The target is a UPF0033 domain-containing protein from Gammaproteobacteria.

Target sequence: MKDKSLKIDVRKLPCPLPLLKMKQALNKAEEGDKIVVLATDPASQRDFRSFITQTNHLLTVKKVGNEFHFTVIKQS

Starting antibody Fv, numbered sequentially along each chain: VH: EVQLVESGGGLVQPGGSLRLSCAASGFDLFDAFMHWVRQAPGKGLEWVASILQGLGLTYYADSVKGRFTISADTSKNTAYLQMNSLRAEDTAVYYCARADVQQDDNLSFDYWGQGTLVTVSS VL: DIQMTQSPSSLSASVGDRVTITCRASQSIGNYLAWYQQKPGKAPKLLIYSATSLQSGVPSRFSGSRSGTDFTLTISSLQPEDFATYYCQQQYLTQWTFGEGTKVEIK

Folding the sequences together gives this model.
């Protein structure tokens, strides 16, 4: 089964909305799926890390200019 | 019917501590974005702290960061504000409020409690 | 932090008057602004969310508008129950700041 990749553009959405949108996508995703989230609210990095540390999911964060690009891989 | 009921206000000396409670009914606090807002006598509204328990998120105003802790007990459907190192300028009516962020990304505070008075005085 | 400059600080008006209250944000906040009404001794009540959307159960004489960073609450025909203090709040960036309030009094 090929893993899916989904891109979510939540730039200019204020916290906590970027994380809320990401969690909604995770709830629909299958194990191994990749979710790429584009955000601009500076609080997003802390919010994503706080949430992900309570899970088994994988998180990579890249700062690109004034944006944050989060890559989340769903784990069981 | 959504209801929010604050309790735990009172008179406390500077440097003291107090814990406020916000008992919620009519909705699941776990999924709601809960807030504390205060209003000093004769003054305007000031946001204090927020919690979205379902996402593990907390936010604090700079004026209270390090002194106040917001938390929730979902088994009691209740939010808390632990206030330490209290100062005279913390004297206010403290309201809890809800935002139903699950509906249309609405960040506005659609339900408020009645408020509980905290007085910090020697 | 985003400052919300609300004006006027108070006004006197008669029943039936059109009342306009403004808030200016110190930077762009999109439509992430709410308006609240507060009567003495009571909690605030939400009137307008997302800058222009009327909250359920709020009379249609209340309306909100936006032009850039300027936001306006309008009461088209003031009623006796509308004498209160009104607050705007930005919800775009943490420190979710309120305006200083506008007290609407009986003339």
């Amino acid at each position: 089964m090929k893993d899916k990749s989904l891109k979510i553009d939540v730039r200019k959405l204020p916290c906590p909305l970027p994380l809320l949108k990401m969690k909604q996508a995770l709830n629909k995703a299958e194990e191994g799926d990749k979710i790429v989230v584009l955000a601009t609210d500076p609080a997003s990095q802390r919010d994503f890390r706080s949430f992900i540390t309570q899970t088994n999911h994988l998180l990579t964060v890249k700062k690109v200019g004034n944006e944050f690009h989060f890559t989340v891989i769903k784990q069981s | 019917e959504v209801q929010l009921v604050e309790s735990g206000g009172g008179l406390v000396q500077p440097g003291g501590s107090l814990r406020l409670s916000c008992a919620a009914s009519g909705f699941d606090l776990f999924d709601a974005f809960m807030h504390w807002v205060r209003q000093a006598p004769g003054k305007g509204l000031e946001w204090v702290a927020s919690i979205l328990q379902g996402l593990g998120l907390t936010y604090y105003a700079d004026s209270v960061k390090g002194r106040f802790t917001i938390s929730a007990d979902t088994s009691k459907n209740t939010a808390y504000l632990q206030m330490n190192s209290l100062r005279a300028e913390d004297t206010a009516v403290y309201y809890c409020a809800r935002a139903d962020v699950q509906q249309d990304d609405n960040l506005s505070f659609d339900y408020w409690g009645q408020g509980t008075l905290v007085t910090v005085s020697s | 932090d985003i400052q919300m400059t609300q004006s006027p600080s108070s006004l006197s008006a008669s029943v039936g008057d059109r009342v306009t209250i403004t808030c200016r944000a110190s930077q762009s906040i999109g439509n992430y602004l709410a308006w609240y009404q507060q009567k003495p001794g009571k909690a605030p009540k939400l009137l307008i969310y997302s800058a222009t959307s009327l909250q359920s159960g709020v009379p249609s004489r209340f309306s909100g508008s936006r032009s850039g960073t300027d936001f306006t609450l309008t009461i088209s025909s003031l009623q006796p129950e509308d004498f209160a203090t009104y607050y705007c709040q930005q919800q775009y960036l943490t420190q979710w700041t309120f305006g200083e309030g506008t007290k609407v009094e009986i003339k």

Nothing was measured in a laboratory: the structures are computed, and each effect was judged from the predicted interface.

The first trial, heavy Gly56→Phe/Gln102→Leu, increased predicted affinity. In CDR-H2, Gly56 had only grazed target Ser50 and Gln54, whereas the phenylalanine packed against target Phe51 and Gln54. In CDR-H3, Leu102 settled on target Leu20, which the glutamine had hardly reached. Both changes plausibly buried more nonpolar surface, though their separate shares are unknown. Both were carried forward.

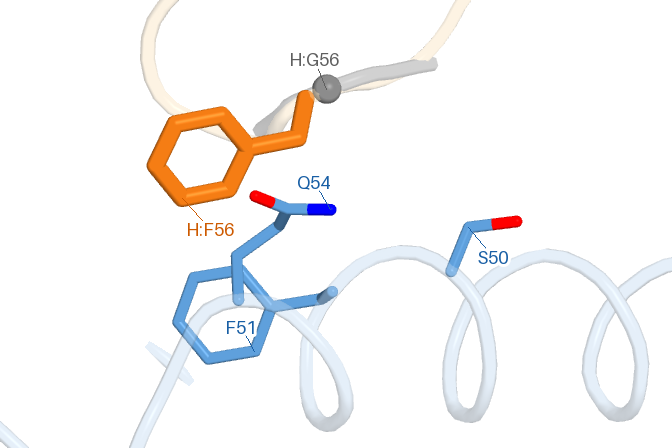
Heavy Gly56→Phe beside target Ser50, Phe51 and Gln54, with the old side chain gray, the new one orange and target residues blue. Only one of the repeated predictions is pictured each time, with dashes for its possible hydrogen bonds; a bond that most other predictions lack is treated as absent in the text.

With heavy Phe56→Leu/Asp105→Glu, the antibody was predicted to bind worse than the best design so far. Leu56 kept target Gln54 but lost Phe51. Glu105, in CDR-H3, still lay against target Leu17 but lacked the aspartate's salt bridge to target Lys21, suggesting that reach matters as well as charge. Neither change was kept.

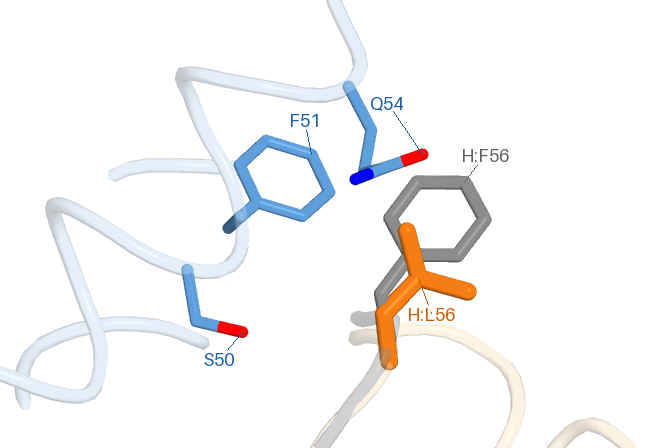
Heavy Phe56→Leu with target Ser50, Phe51 and Gln54.

Heavy Leu55→Glu/Tyr59→Leu, both in CDR-H2, greatly reduced predicted binding. Leu55 had nestled among target Leu19, Leu20, Lys23 and Phe51. Glutamate formed a salt bridge with Lys23 but lost Phe51 and put a charge in largely nonpolar surroundings. Leu59 gave up the tyrosine's packing and hydrogen bond with target Asp47, and heavy Leu57, Thr58 and Leu102 also lost contacts. The new salt bridge apparently could not offset all this, and the pair was dropped.

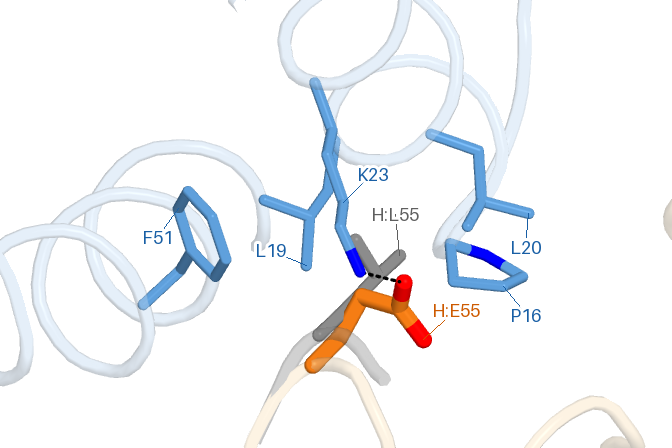
Heavy Leu55→Glu among target Pro16, Leu19, Leu20, Lys23 and Phe51.

The next trial combined heavy Tyr59→Trp/light Tyr32→His, and predicted affinity fell sharply. Tryptophan, which lacks the tyrosine hydroxyl, lay against target Cys15 and Pro16 instead of hydrogen bonding to Asp47. The backbone hydrogen bond from heavy Thr58 to target Arg46 also disappeared, as did the contact of heavy Leu102 with target Leu20. Light His32, in CDR-L1, still rested on target Pro14, so position 59 is the likelier cause. Both tyrosines stayed.

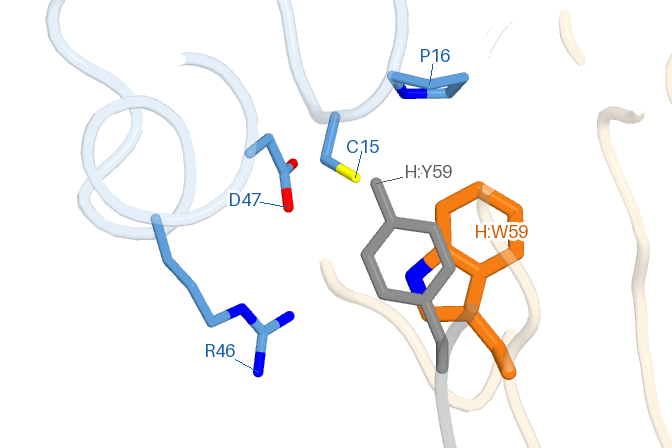
Heavy Tyr59→Trp near target Cys15, Pro16, Arg46 and Asp47.

Heavy Leu55→Met/Thr58→Pro gave a design predicted to bind much worse, and it was discarded. Methionine retained target Leu19, Lys23 and Phe51 but missed Leu20, while proline preserved the backbone hydrogen bond to target Arg46. Despite some new contacts elsewhere, heavy Phe56 came off target Phe51 and heavy Leu102 off target Leu20. An unbranched side chain or a more constrained backbone may have shifted how the loops sat.

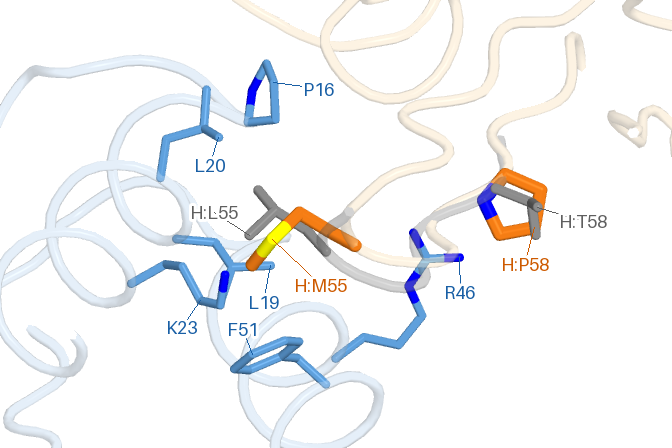
Heavy Leu55→Met/Thr58→Pro with target Pro16, Leu19, Leu20, Lys23, Arg46 and Phe51.

For heavy Leu57→His/light Tyr92→Ile, predicted binding was severely reduced. Leu57, in CDR-H2, had packed against target Leu19 and Asp47, and Tyr92, in CDR-L3, against target Pro14. The variant could not be placed reliably on the target, so there were no new contacts to explain the result. It was set aside.

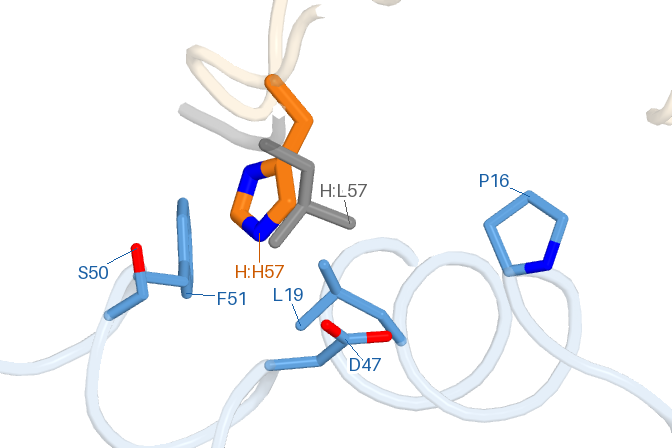
Heavy Leu57→His with target Pro16, Leu19, Asp47, Ser50 and Phe51.

Heavy Leu55→Ile/light Tyr32→Leu brought a large decrease in predicted affinity and was not adopted. Isoleucine, which branches closer to the backbone, held target Leu19, Leu20 and Lys23 but no longer reached Phe51. Light Leu32 stayed on target Pro14, but light Tyr92 lost its packing there. Aromatic rings stack well on proline, and one possibility is that Tyr32 also helped position Tyr92.

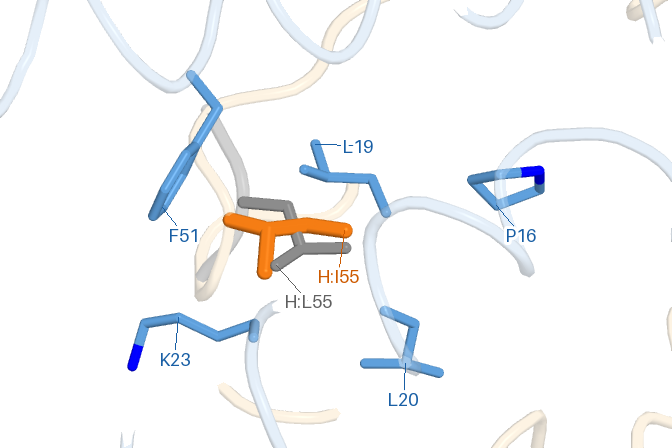
Heavy Leu55→Ile beside target Pro16, Leu19, Leu20, Lys23 and Phe51.

After heavy Gly54→Val/Leu57→Phe, the design was predicted to bind far worse. Val54 packed against target Lys23, which the glycine had only brushed, and Phe57 kept the leucine's partners, target Leu19 and Asp47. However, heavy Thr58 lost its hydrogen bond to target Arg46, and heavy Tyr59 lost both its bond and its packing with Asp47. The added bulk probably displaced CDR-H2. The best design so far stood.

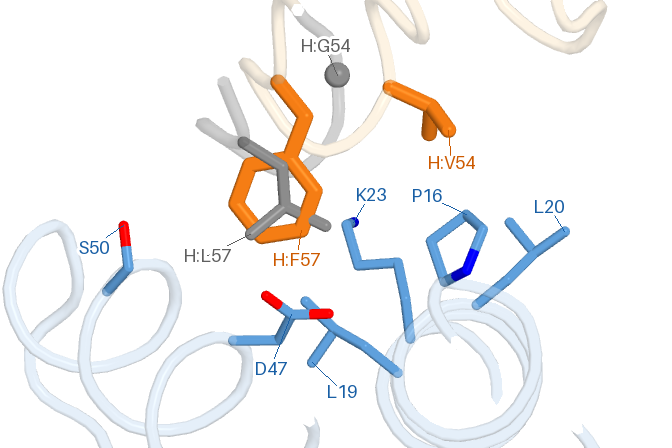
Heavy Gly54→Val/Leu57→Phe with target Pro16, Leu19, Leu20, Lys23, Asp47 and Ser50.

The pairing heavy Leu55→Ile/Leu102→Met lowered predicted affinity and was left behind. Ile55 again missed target Phe51, while Met102 covered target Leu20 as leucine had. The decline was smaller than when Ile55 came with light Leu32, hinting that the light-chain change had carried a cost of its own.

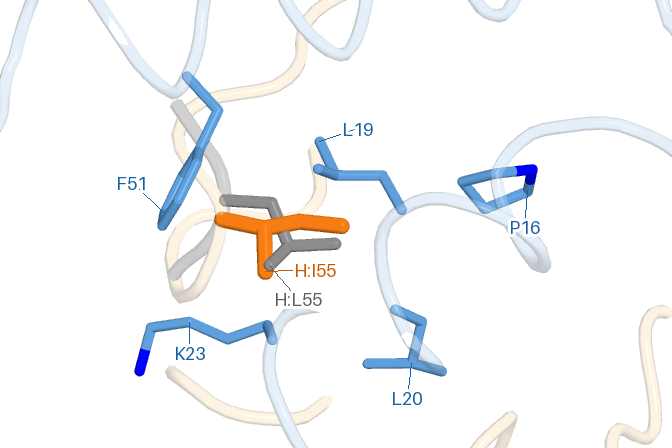
Heavy Leu55→Ile and target Pro16, Leu19, Leu20, Lys23 and Phe51.

With heavy Leu55→Phe/light Tyr92→Phe, predicted binding was reduced. Although larger than leucine, Phe55 also lost target Phe51 while keeping Leu19, Leu20 and Lys23. Light Phe92 maintained the contact with target Pro14. Shape therefore seemed to matter at heavy 55 beyond hydrophobicity alone, and neither change was retained.

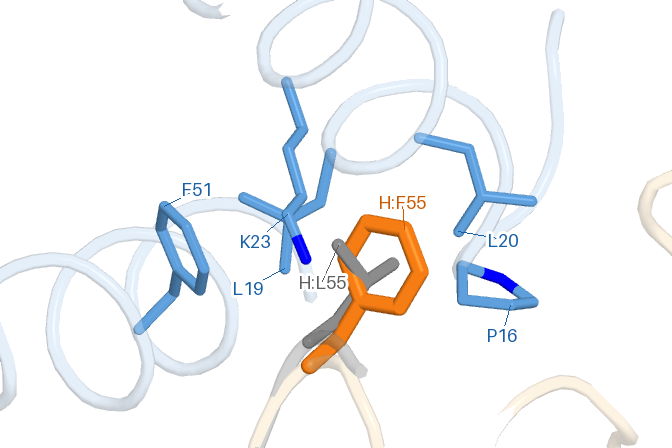
Heavy Leu55→Phe among target Pro16, Leu19, Leu20, Lys23 and Phe51.

Heavy Val101→Ile/light Thr94→Trp improved predicted binding. Ile101, in CDR-H3, kept the valine's contact with target Leu20 using one more carbon. In CDR-L3, Thr94 had made no consistent contact, but tryptophan reached target Cys15. Heavy Tyr59 added packing on target Cys15 and Arg46, and light Leu93 met target Pro42, although light Tyr92 eased off target Pro14. Wider coverage around Cys15 is a plausible explanation, but neither change was tested alone. Both joined the best design so far.

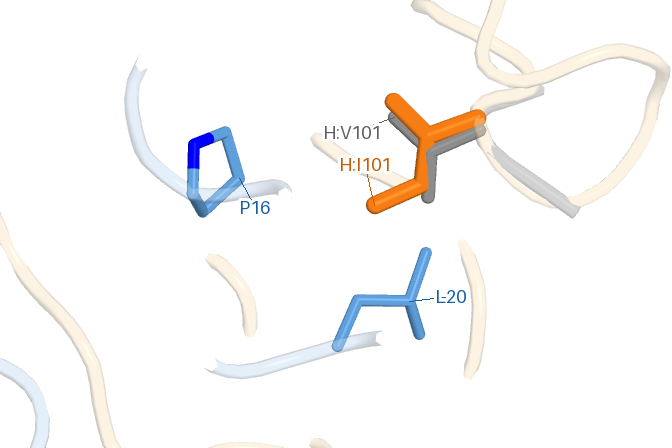
Heavy Val101→Ile beside target Pro16 and Leu20.

On that background, light Gly30→Leu/Tyr92→Gly caused a steep drop in predicted affinity. Leu30 gave CDR-L1 a new contact with target Lys12. Tyr92 had been only skimming target Lys12, Pro14 and Asp41, yet in this variant heavy Leu107 lost Pro14 and light Leu93 lost target Pro42. The tyrosine may have supported the surrounding loops, and glycine would leave CDR-L3 more flexible. The pair was rejected.

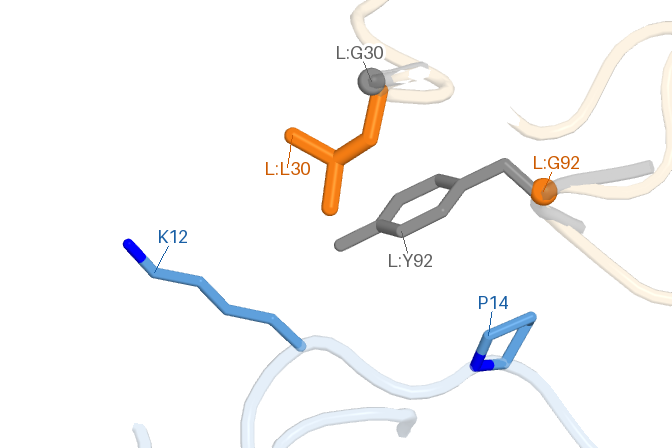
Light Gly30→Leu/Tyr92→Gly near target Lys12 and Pro14.

The variant heavy Leu57→Val/Tyr59→Asn was predicted to bind much worse. The shorter valine kept target Asp47 but lost Leu19. Asparagine hydrogen bonded to target Arg46, replacing the tyrosine's bond to Asp47 and its packing on Cys15, Arg46 and Asp47. Light Leu93 and Trp96 also lost their contacts with target Pro42 and Cys15, respectively. The smaller side chains probably left this region underfilled, and neither was carried forward.

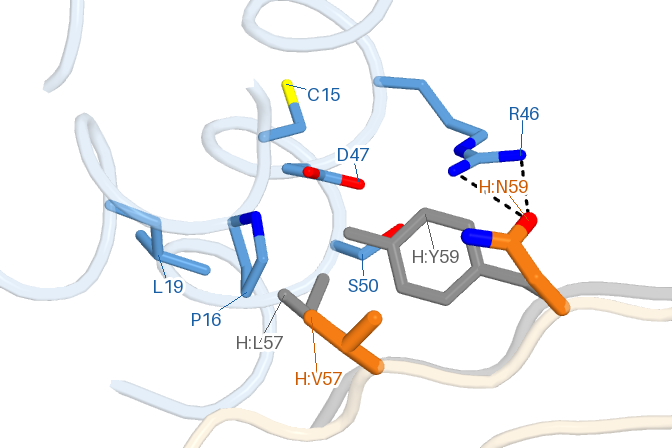
Heavy Leu57→Val/Tyr59→Asn with target Cys15, Pro16, Leu19, Arg46, Asp47 and Ser50.

Predicted affinity with heavy Phe33→Leu/Gly54→Leu decreased. Leu33, in CDR-H1, still packed on target Pro16, and Leu54 made only glancing contacts with target Leu20, Lys23 and Phe51. Meanwhile heavy Leu55, Tyr59 and Leu107 lost target Phe51, Cys15 and Pro14, respectively. As with valine, a side chain at position 54 may have disturbed its neighbors, though the missing ring at 33 could also have contributed. Both changes were discarded.

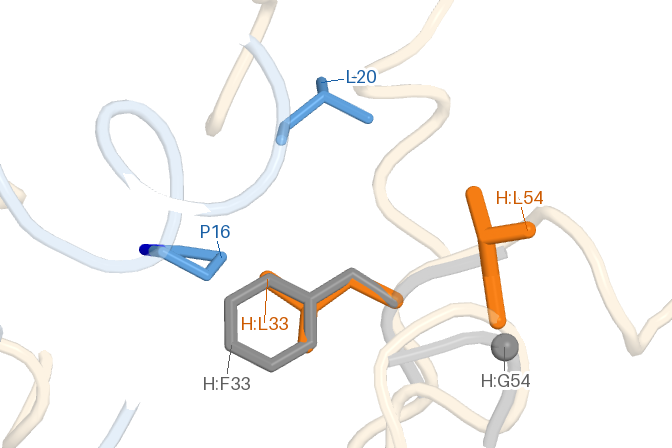
Heavy Phe33→Leu/Gly54→Leu beside target Pro16 and Leu20.

Heavy Ala32→Lys/light Tyr92→Gly reduced predicted binding and was not kept. Heavy position 32, in CDR-H1, made no lasting target contact as either residue. Light Gly92 only grazed target Pro14, and light Leu93 again came away from target Pro42. That loss in both Gly92 variants fits a supporting role for the tyrosine.

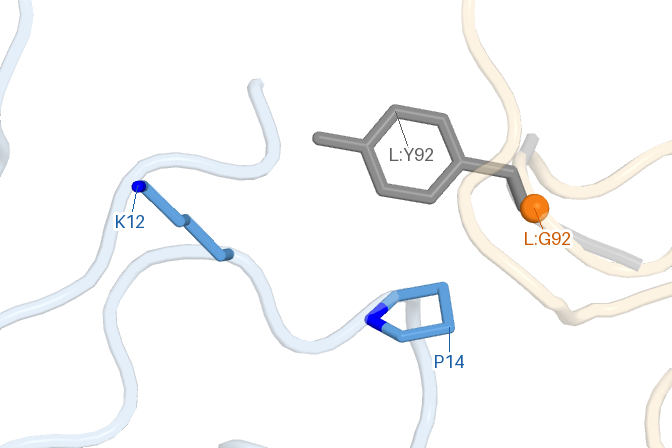
Light Tyr92→Gly with target Lys12 and Pro14.

The best design overall carried heavy Gly56→Phe/Val101→Ile/Gln102→Leu and light Thr94→Trp. It was predicted to bind better than the starting antibody, with a confidently modelled interface.

Final sequence: VH: EVQLVESGGGLVQPGGSLRLSCAASGFDLFDAFMHWVRQAPGKGLEWVASILQGLFLTYYADSVKGRFTISADTSKNTAYLQMNSLRAEDTAVYYCARADILQDDNLSFDYWGQGTLVTVSS VL: DIQMTQSPSSLSASVGDRVTITCRASQSIGNYLAWYQQKPGKAPKLLIYSATSLQSGVPSRFSGSRSGTDFTLTISSLQPEDFATYYCQQQYLWQWTFGEGTKVEIK

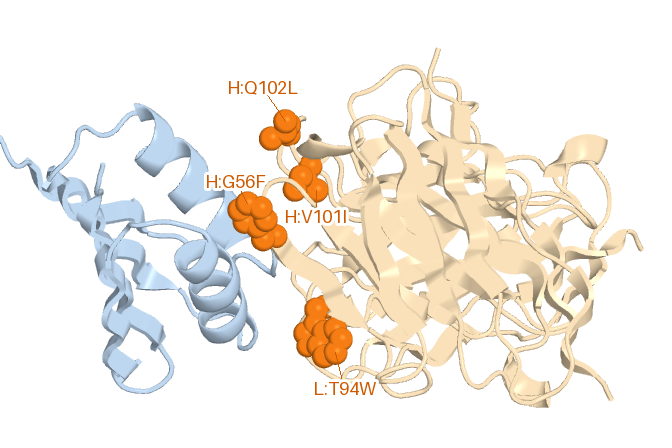
The final complex, with the target pale blue, the antibody pale orange and side chains that differ from the start as orange spheres.

The predictions favor close nonpolar coverage of the target's helical patch at Leu19, Leu20 and Phe51. That means leucine at heavy 55 and 57, an aromatic ring at heavy 56, and aliphatic side chains at heavy 101 and 102. On the target loop, they favor heavy Leu107 and light Tyr32 against Pro14, light Trp94 and Trp96 against Cys15, and heavy Phe33 and Leu52 against Pro16, with light Leu93 reaching target Pro42. The favored polar partners are heavy Tyr59 for target Asp47 and heavy Asp105 for target Lys21.

Because changes came in pairs, these preferences remain inferences. The predictions argue against adding bulk at heavy Gly54, removing the ring at light Tyr92, or replacing heavy Leu55, Leu57 or Tyr59, even with similar residues. They favor extending nonpolar contact at underused positions while leaving the existing packing and the hydrogen bond to target Asp47 intact.